# Tuning a minibinder against an 8-oxo-dGTP diphosphatase

The target, an alphaproteobacterial 8-oxo-dGTP diphosphatase: MTDRRIVYVSAGVLMQPDRTLLVARRPAGKAMAGLWELPGGKIEVGETPEEALVRELREEIAVTVHPAKASPLTFASHAYDNFHLVMPVFLVRDWDGEPTPREGQELKFVAPGDLHDLDAPEADLPLFDFIRDFDKAGGFA

The starting binder, a 69-residue miniprotein: MSEAEKILKKAEEIYQAIKEILTTEIEESEDEEEKMALRIMLFFVDADYNQIAFLIKKLEEEEKKKEKQ

The two are predicted to dock like this:
Amino acid sequence: MTDRRIVYVSAGVLMQPDRTLLVARRPAGKAMAGLWELPGGKIEVGETPEEALVRELREEIAVTVHPAKASPLTFASHAYDNFHLVMPVFLVRDWDGEPTPREGQELKFVAPGDLHDLDAPEADLPLFDFIRDFDKAGGFA
Amino acid sequence: MSEAEKILKKAEEIYQAIKEILTTEIEESEDEEEKMALRIMLFFVDADYNQIAFLIKKLEEEEKKKEKQ
Repeated sequence: MTDRRIVYVSAGVLMQPDRTLLVARRPAGKAMAGLWELPGGKIEVGETPEEALVRELREEIAVTVHPAKASPLTFASHAYDNFHLVMPVFLVRDWDGEPTPREGQELKFVAPGDLHDLDAPEADLPLFDFIRDFDKAGGFA
Repeated sequence: MSEAEKILKKAEEIYQAIKEILTTEIEESEDEEEKMALRIMLFFVDADYNQIAFLIKKLEEEEKKKEKQ
């Protein structure tokens, strides 16, 4: 059996004071078009997970985050047929700029309890469970 | 010191020691794929500690509420 390569992705929970978080819907013409996910992207060679998150947020949604303001929160790990996804997830409560779709995506803020109303990739479902449960436990207070 | 505070203090010591080992390994590595894996391990350690610290603080709050009732 061939080993799956690992794909590393950084993602962010960009959370407002009212505890809603930003989600982005993939535009038509891309893999998994129409599915909702946390903003982020692949970690490039030589980058830390924080650096990748900061770069991707600026590129995708015109938001600037200081790396020290990205707090390690959780991760997702999921085996697809051809690769294994490993996704560090940060909590971000402080950023400059208004989230603005730069890549044709749709953006909105949703409450943790509403995440399961969204169509999402399989890898994100346990992550959405964690976010909802952590909010219920007072973890974002 | 409450039991929750004792657990948290010991956890801080253990997780800091793990982070120092990983940081040294990252600095000494000459292999970018190895460095990536080590950086991800360091992220896991940080995220794990943050979750444990939150739960320990929650246990401490519940203990204090019971003592005041």

The binder's second helix lies across target strands bearing Tyr8, Pro72 to Phe75, Val86, Pro88 and Phe90. This largely nonpolar patch is flanked by the target's loop from Ile43 to Thr48 and its helix bearing Phe130, Phe134 and Ala137.

Every structure and effect described here is computed rather than measured. Each trial modifies the working design, the best so far.

## Trial 1: F44I

Binder Phe44 rests on target Phe75 and Val86. Summary for F44I: a predicted improvement, which is carried forward. Isoleucine retains only Phe75, while binder Ala47 gains target Leu73. The smaller side chain may let the helix settle closer.

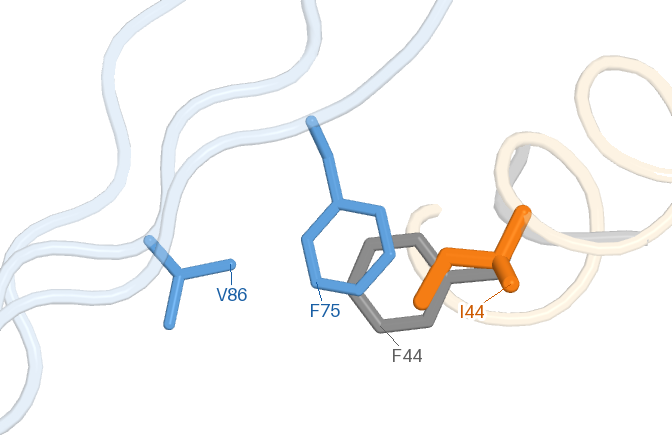
F44I near target Phe75 and Val86, with the old side chain gray, the new one orange and target residues blue. The close-ups each come from a single predicted structure, whose polar contacts are dashed; some don't hold up in repeat predictions, and the text doesn't count them.

## Trial 2: F43N+F54Y

Binder Phe43 sits among target Pro72, Thr74, Pro88, Val89 and Phe90; binder Phe54 covers target Phe134 and Ala137 to Gly139. The double substitution sharply reduces predicted affinity and is dropped. No reliable placement emerges. Both changes bring polar groups to nonpolar contacts, so either could be responsible.

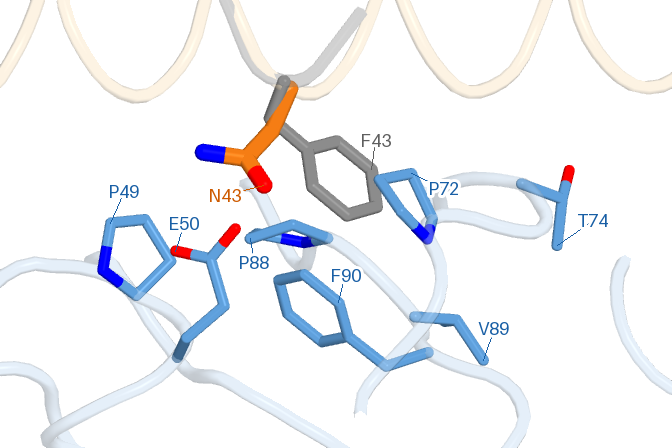
F43N near target Pro72, Pro88 and Phe90.

## Trial 3: E32Q+R39Q+F43I

Binder Glu32 touches target Val45, binder Arg39 touches target Thr48, and binder Phe43 occupies the pocket around target Pro88. It would seem that these changes leave predicted affinity much lower, so they are discarded. The binding mode becomes uncertain. Isoleucine remains hydrophobic, but its shape or the two lost charges may matter.

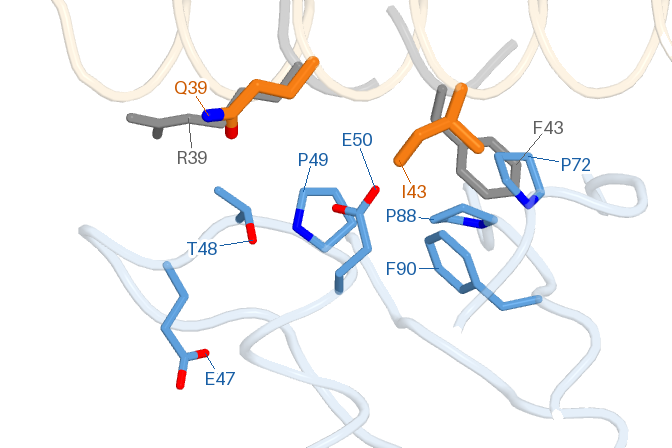
F43I and R39Q near target Thr48, Pro49 and Pro88.

## Trial 4: I40Y+Q51Y+F54L

Binder Ile40 contacts target Tyr8 and Pro88. Binder Gln51 hydrogen-bonds to the target's Leu73 backbone and touches its Phe130, while binder Phe54 covers target Phe134 and its neighbors. Here all three are replaced. Modelled binding is diminished, and the working design stays.

Tyr40 adds target Phe75 and Val86, but Tyr51 trades its former partners for Phe134, and Leu54 keeps only Phe134 and Gly139. Binder Ala47 also loses target Leu73. The added packing apparently cannot offset the losses.

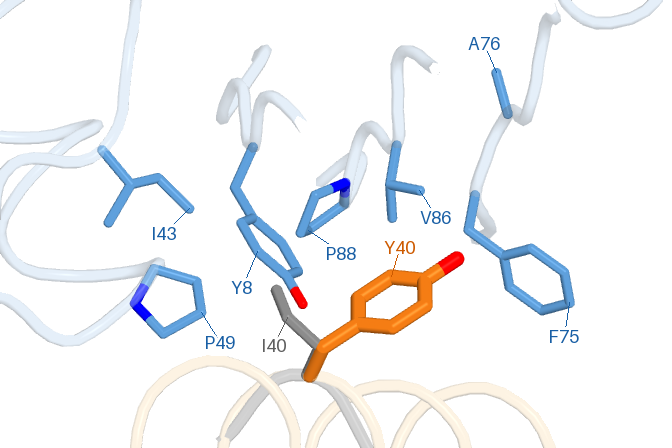
I40Y near target Tyr8, Phe75, Val86 and Pro88.

## Trial 5: I44V

Binder Ile44 leans on target Phe75. The predicted affinity conferred by I44V about equals that of the working design, which keeps isoleucine. Valine also reaches Phe75, suggesting that the extra carbon adds little.

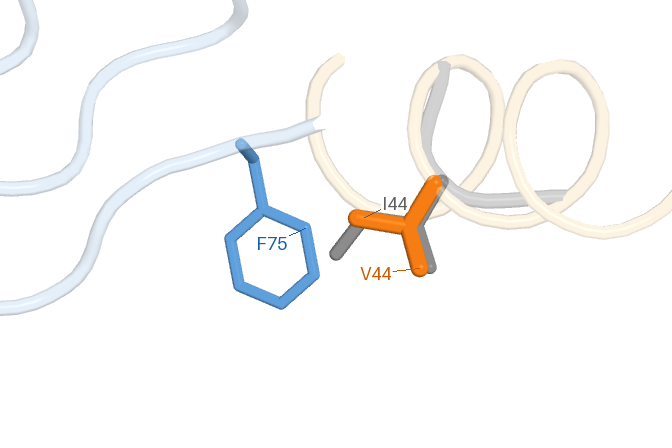
I44V beside target Phe75.

## Trial 6: A37Y+F43M+A47D

Binder Ala37 grazes target Tyr8, binder Phe43 fills its pocket, and binder Ala47 meets target Pro72 and Leu73. Summary for this trio: a large predicted setback, not retained. The complex cannot be modelled with confidence. Burying aspartate's charge is a plausible cause, though tyrosine's bulk or methionine's fit could contribute.

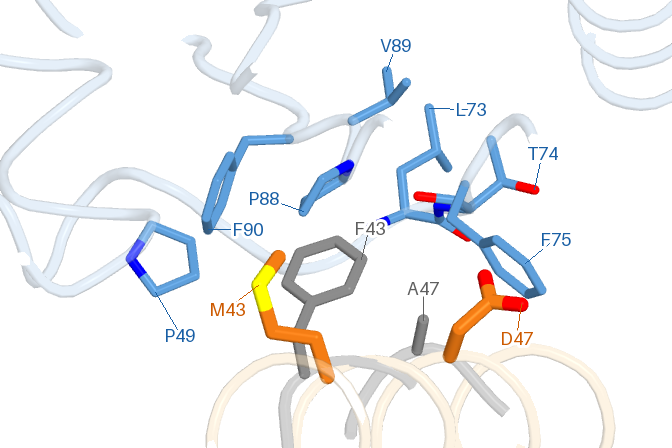
F43M and A47D, overlaid on the earlier design's pose, near target Leu73, Thr74 and Pro88.

## Trial 7: E32P+M36I+Q51N

Binder Glu32 touches target Val45, binder Met36 contacts target Tyr8 and Ile43, and binder Gln51 engages target Leu73 and Phe130. The triple substitution greatly reduces predicted affinity and is rejected.

Pro32 keeps Val45, but Ile36 loses Ile43, and Asn51 keeps its hydrogen bond while losing Phe130. Binder Ala47 leaves target Leu73, and binder Asn50 loses its hydrogen bond to the target's Pro72 backbone. Shorter side chains may loosen the interface in several places.

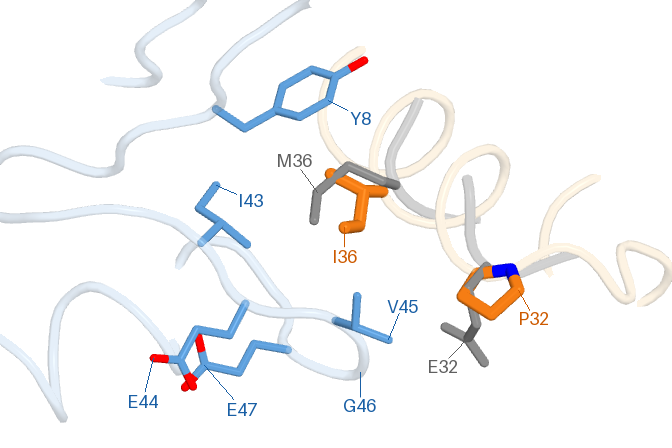
M36I and E32P near target Tyr8, Ile43 and Val45.

## Trial 8: E32M+I44L

Binder Glu32 and Ile44 touch target Val45 and Phe75, respectively. It would seem that this pair leaves modelled affinity far lower, and it is set aside. Met32 only brushes target Val45 and Gly46, while Leu44 keeps Phe75. These small differences hardly explain the drop.

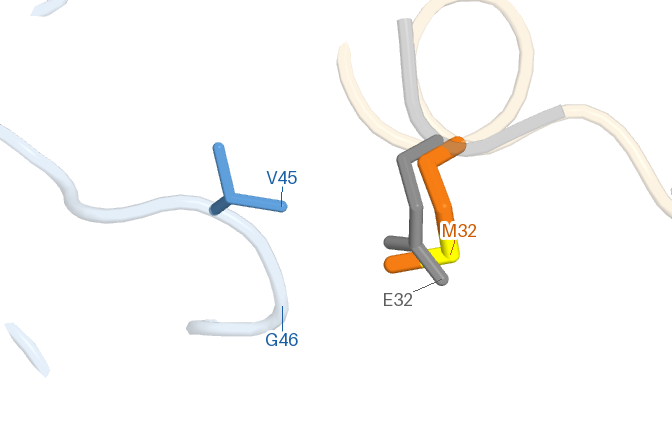
E32M near target Val45 and Gly46.

## Trial 9: E20K+I40V

Binder Glu20, on the first helix, has no lasting target contact; binder Ile40 meets target Tyr8 and Pro88. Here both changes are examined. Predicted binding is enhanced, and both are adopted.

Val40 keeps both partners, Lys20 stays clear, and binder Ala47 loses target Leu73. A snugger valine or the reversed charge might help, but the contacts do not settle it.

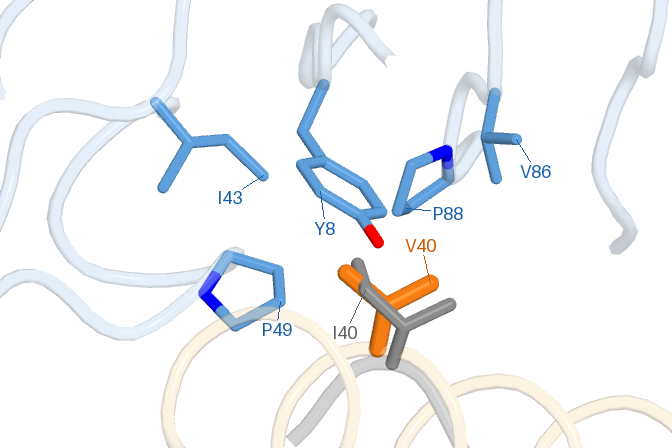
I40V near target Tyr8 and Pro88.

## Trial 10: E32V+M36Y+A37G

Binder Glu32 touches target Val45, binder Met36 contacts target Tyr8 and Ile43, and binder Ala37 skims that tyrosine. The predicted affinity conferred by these changes trails far behind that of the working design, which stands. No dependable pose results. The new tyrosine may crowd the target loop, and glycine tends to destabilize helices.

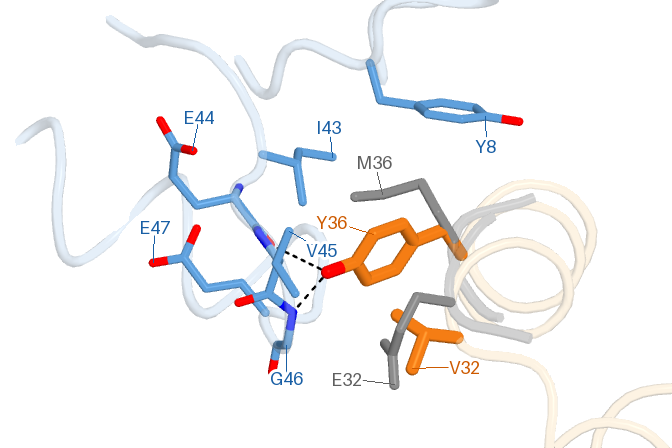
M36Y and E32V near target Tyr8, Ile43 and Val45.

## Trial 11: E67A

Binder Glu67 lies near the chain's end, without a stable target partner. Summary for E67A: a neutral change in the prediction, not kept. Alanine finds no partner either, which probably explains the result.

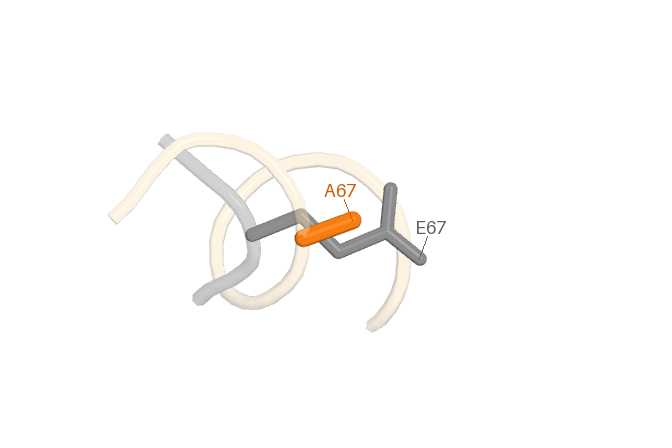
E67A, with no target residue close enough to draw.

## Trial 12: L8A+A11V+K68A

Binder Leu8, Ala11 and Lys68 all lack steady contact with the target. The triple substitution enhances predicted affinity and joins the working design. The replacements also stay clear, but binder Ala47 gains target Thr74. Repacking within the binder may shift its contact helix.

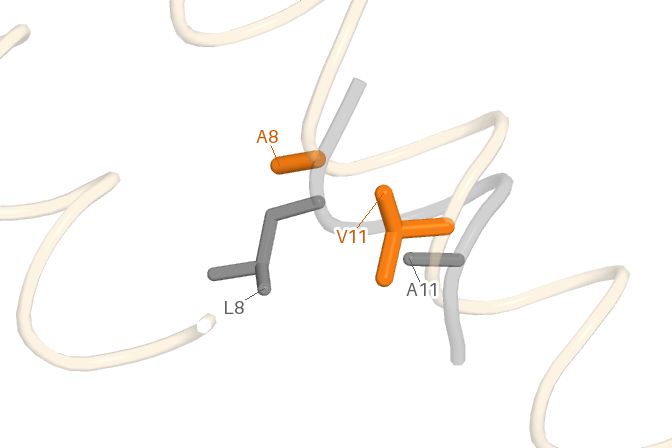
L8A and A11V, with no target residue close enough to draw.

## Trial 13: F43V+V45A

Binder Phe43 occupies the target pocket formed by Pro72, Thr74, Pro88, Val89 and Phe90; binder Val45 has no regular partner. It would seem that the pair leaves predicted affinity about where it was, so neither is kept.

Val43 gives up target Thr74 and Val89 but gains Pro49. Binder Met36 adds target Glu44 and Val45, and binder Arg39 also reaches Pro49. Closer packing along the loop may compensate for the missing ring.

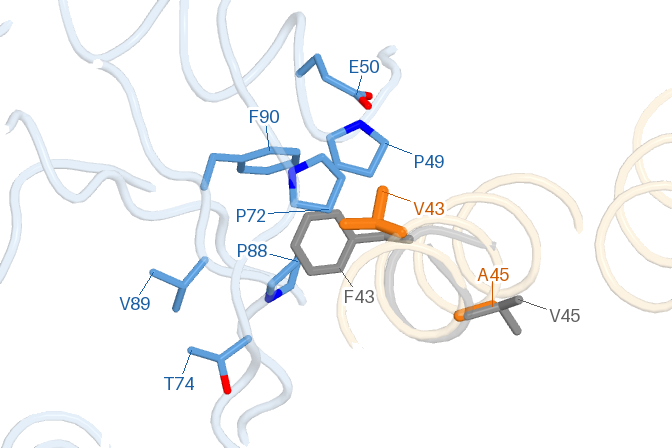
F43V and V45A, with target Pro49, Pro72, Pro88 and Phe90.

## Trial 14: E32P+F43V

Binder Glu32 touches target Val45, and binder Phe43 fills the pocket. Here both are replaced. Modelled binding is essentially unaffected, and the working design stays. Pro32 retains Val45, and the contacts of trial 13 reappear. Proline is probably tolerated because it sits near the helix's start.

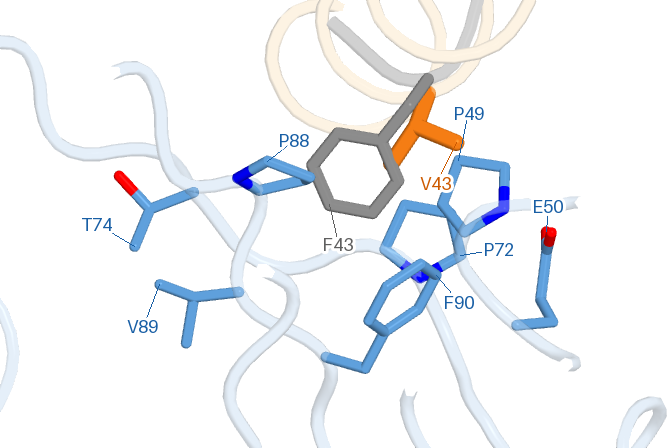
F43V near target Pro49, Pro72 and Pro88.

## Trial 15: M36I+Q51N+K58L

Binder Met36 contacts target Tyr8 and Ile43, binder Gln51 engages target Leu73 and Phe130, and binder Lys58 grazes target Ala137. The predicted affinity conferred by these changes trails that of the working design, so they are dropped.

Ile36 swaps Ile43 for Val45, Asn51 again keeps its hydrogen bond but loses Phe130, and Leu58 has no steady partner. Binder Arg39 gains target Pro49, while binder Ala47 loses target Thr74. Asparagine may be too short, though it is never tested alone.

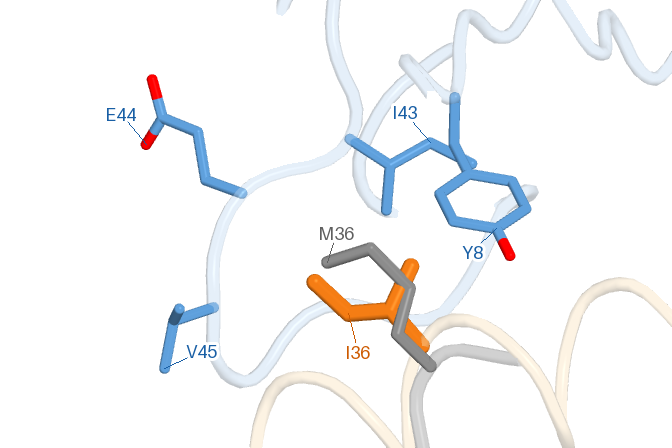
M36I near target Tyr8, Ile43 and Val45.

## Trial 16: E5Q+M36I+F43V

Binder Glu5 has no steady partner, binder Met36 meets target Tyr8 and Ile43, and binder Phe43 fills the pocket. Summary for this set: a predicted neutral change, not adopted.

Gln5 stays clear, Val43 packs as before, and Ile36 keeps both partners while adding target Val45. Binder Ala37 and Arg39 gain target Tyr8 and Pro49, respectively. Since M36I is tolerated here, suspicion for trials 7 and 15 shifts toward Q51N.

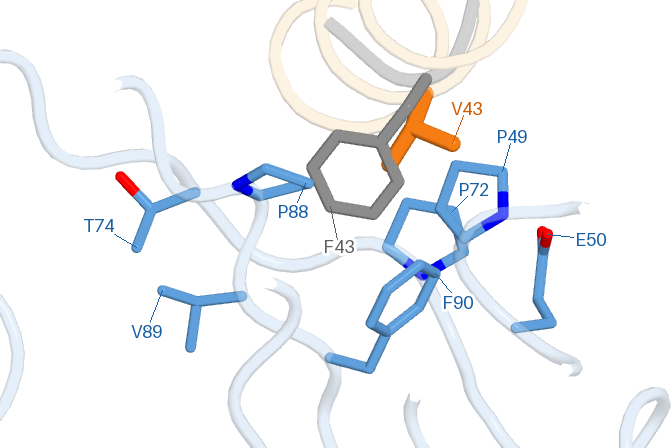
F43V among target Pro49, Pro72, Pro88 and Phe90.

## Trial 17: K9V+F43V+D48I

Binder Lys9 and Asp48 lack lasting target contacts, while binder Phe43 sits in the pocket. The triple substitution enhances predicted affinity and is carried forward.

Val9 and Ile48 gain no partners, and the contacts of trial 13 return. Those contacts previously accompanied neutral results, so the two hydrophobic replacements may help indirectly, perhaps by stabilizing the binder.

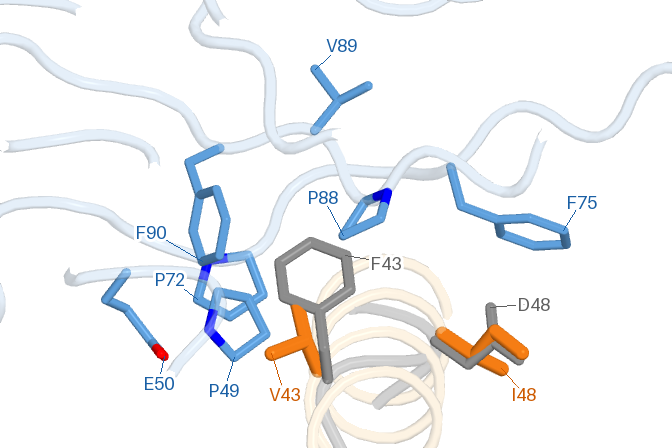
F43V and D48I, with target Pro49, Pro72, Phe75 and Pro88.

## Trial 18: I44V

Binder Ile44 still rests on target Phe75. It would seem that I44V leaves predicted affinity roughly where it was, so isoleucine remains. Valine again preserves the contact, suggesting that either side chain suffices.

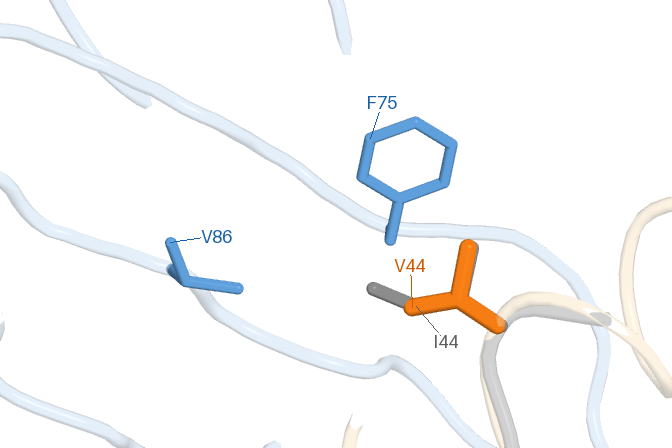
I44V near target Phe75 and Val86.

## What the target wants

The best design, from trial 17: MSEAEKIAVKVEEIYQAIKKILTTEIEESEDEEEKMALRVMLVIVDAIYNQIAFLIKKLEEEEKKKEAQ

It carries L8A, K9V, A11V, E20K, I40V, F43V, F44I, D48I and K68A. Its interface is confidently modelled, and its predicted binding far exceeds the starting design's.

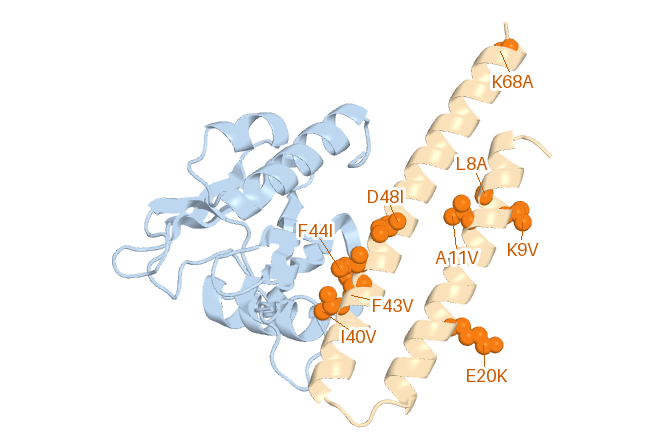
The final complex, with the target pale blue, the binder pale orange and changed side chains as orange spheres.

The predictions favor compact hydrophobic side chains at the binder's center: Val40 against target Tyr8 and Pro88, isoleucine or valine at 44 against Phe75, and Ala47 against Pro72 to Thr74. Binder position 43 accepts valine or phenylalanine against target Pro72, Pro88 and Phe90. Toward the target loop, binder Met36 and Arg39 extend the packing.

At the other end, the predictions favor keeping binder Asn50 and Gln51, which hydrogen-bond to the target backbone at Pro72 and Leu73. Binder Gln51 also bonds to target Thr74 and touches Phe130, binder Phe54 covers target Phe134, and binder Lys58 bonds to the target's Ala137 backbone. Changes outside the interface also accompany predicted gains.

The predictions caution against replacing binder Gln51 or Phe54, placing asparagine, isoleucine or methionine at 43, charging 47, adding tyrosine at 36, 37 or 40, or pairing Met32 with Leu44. Each warning comes from combined changes, so none isolates a single cause.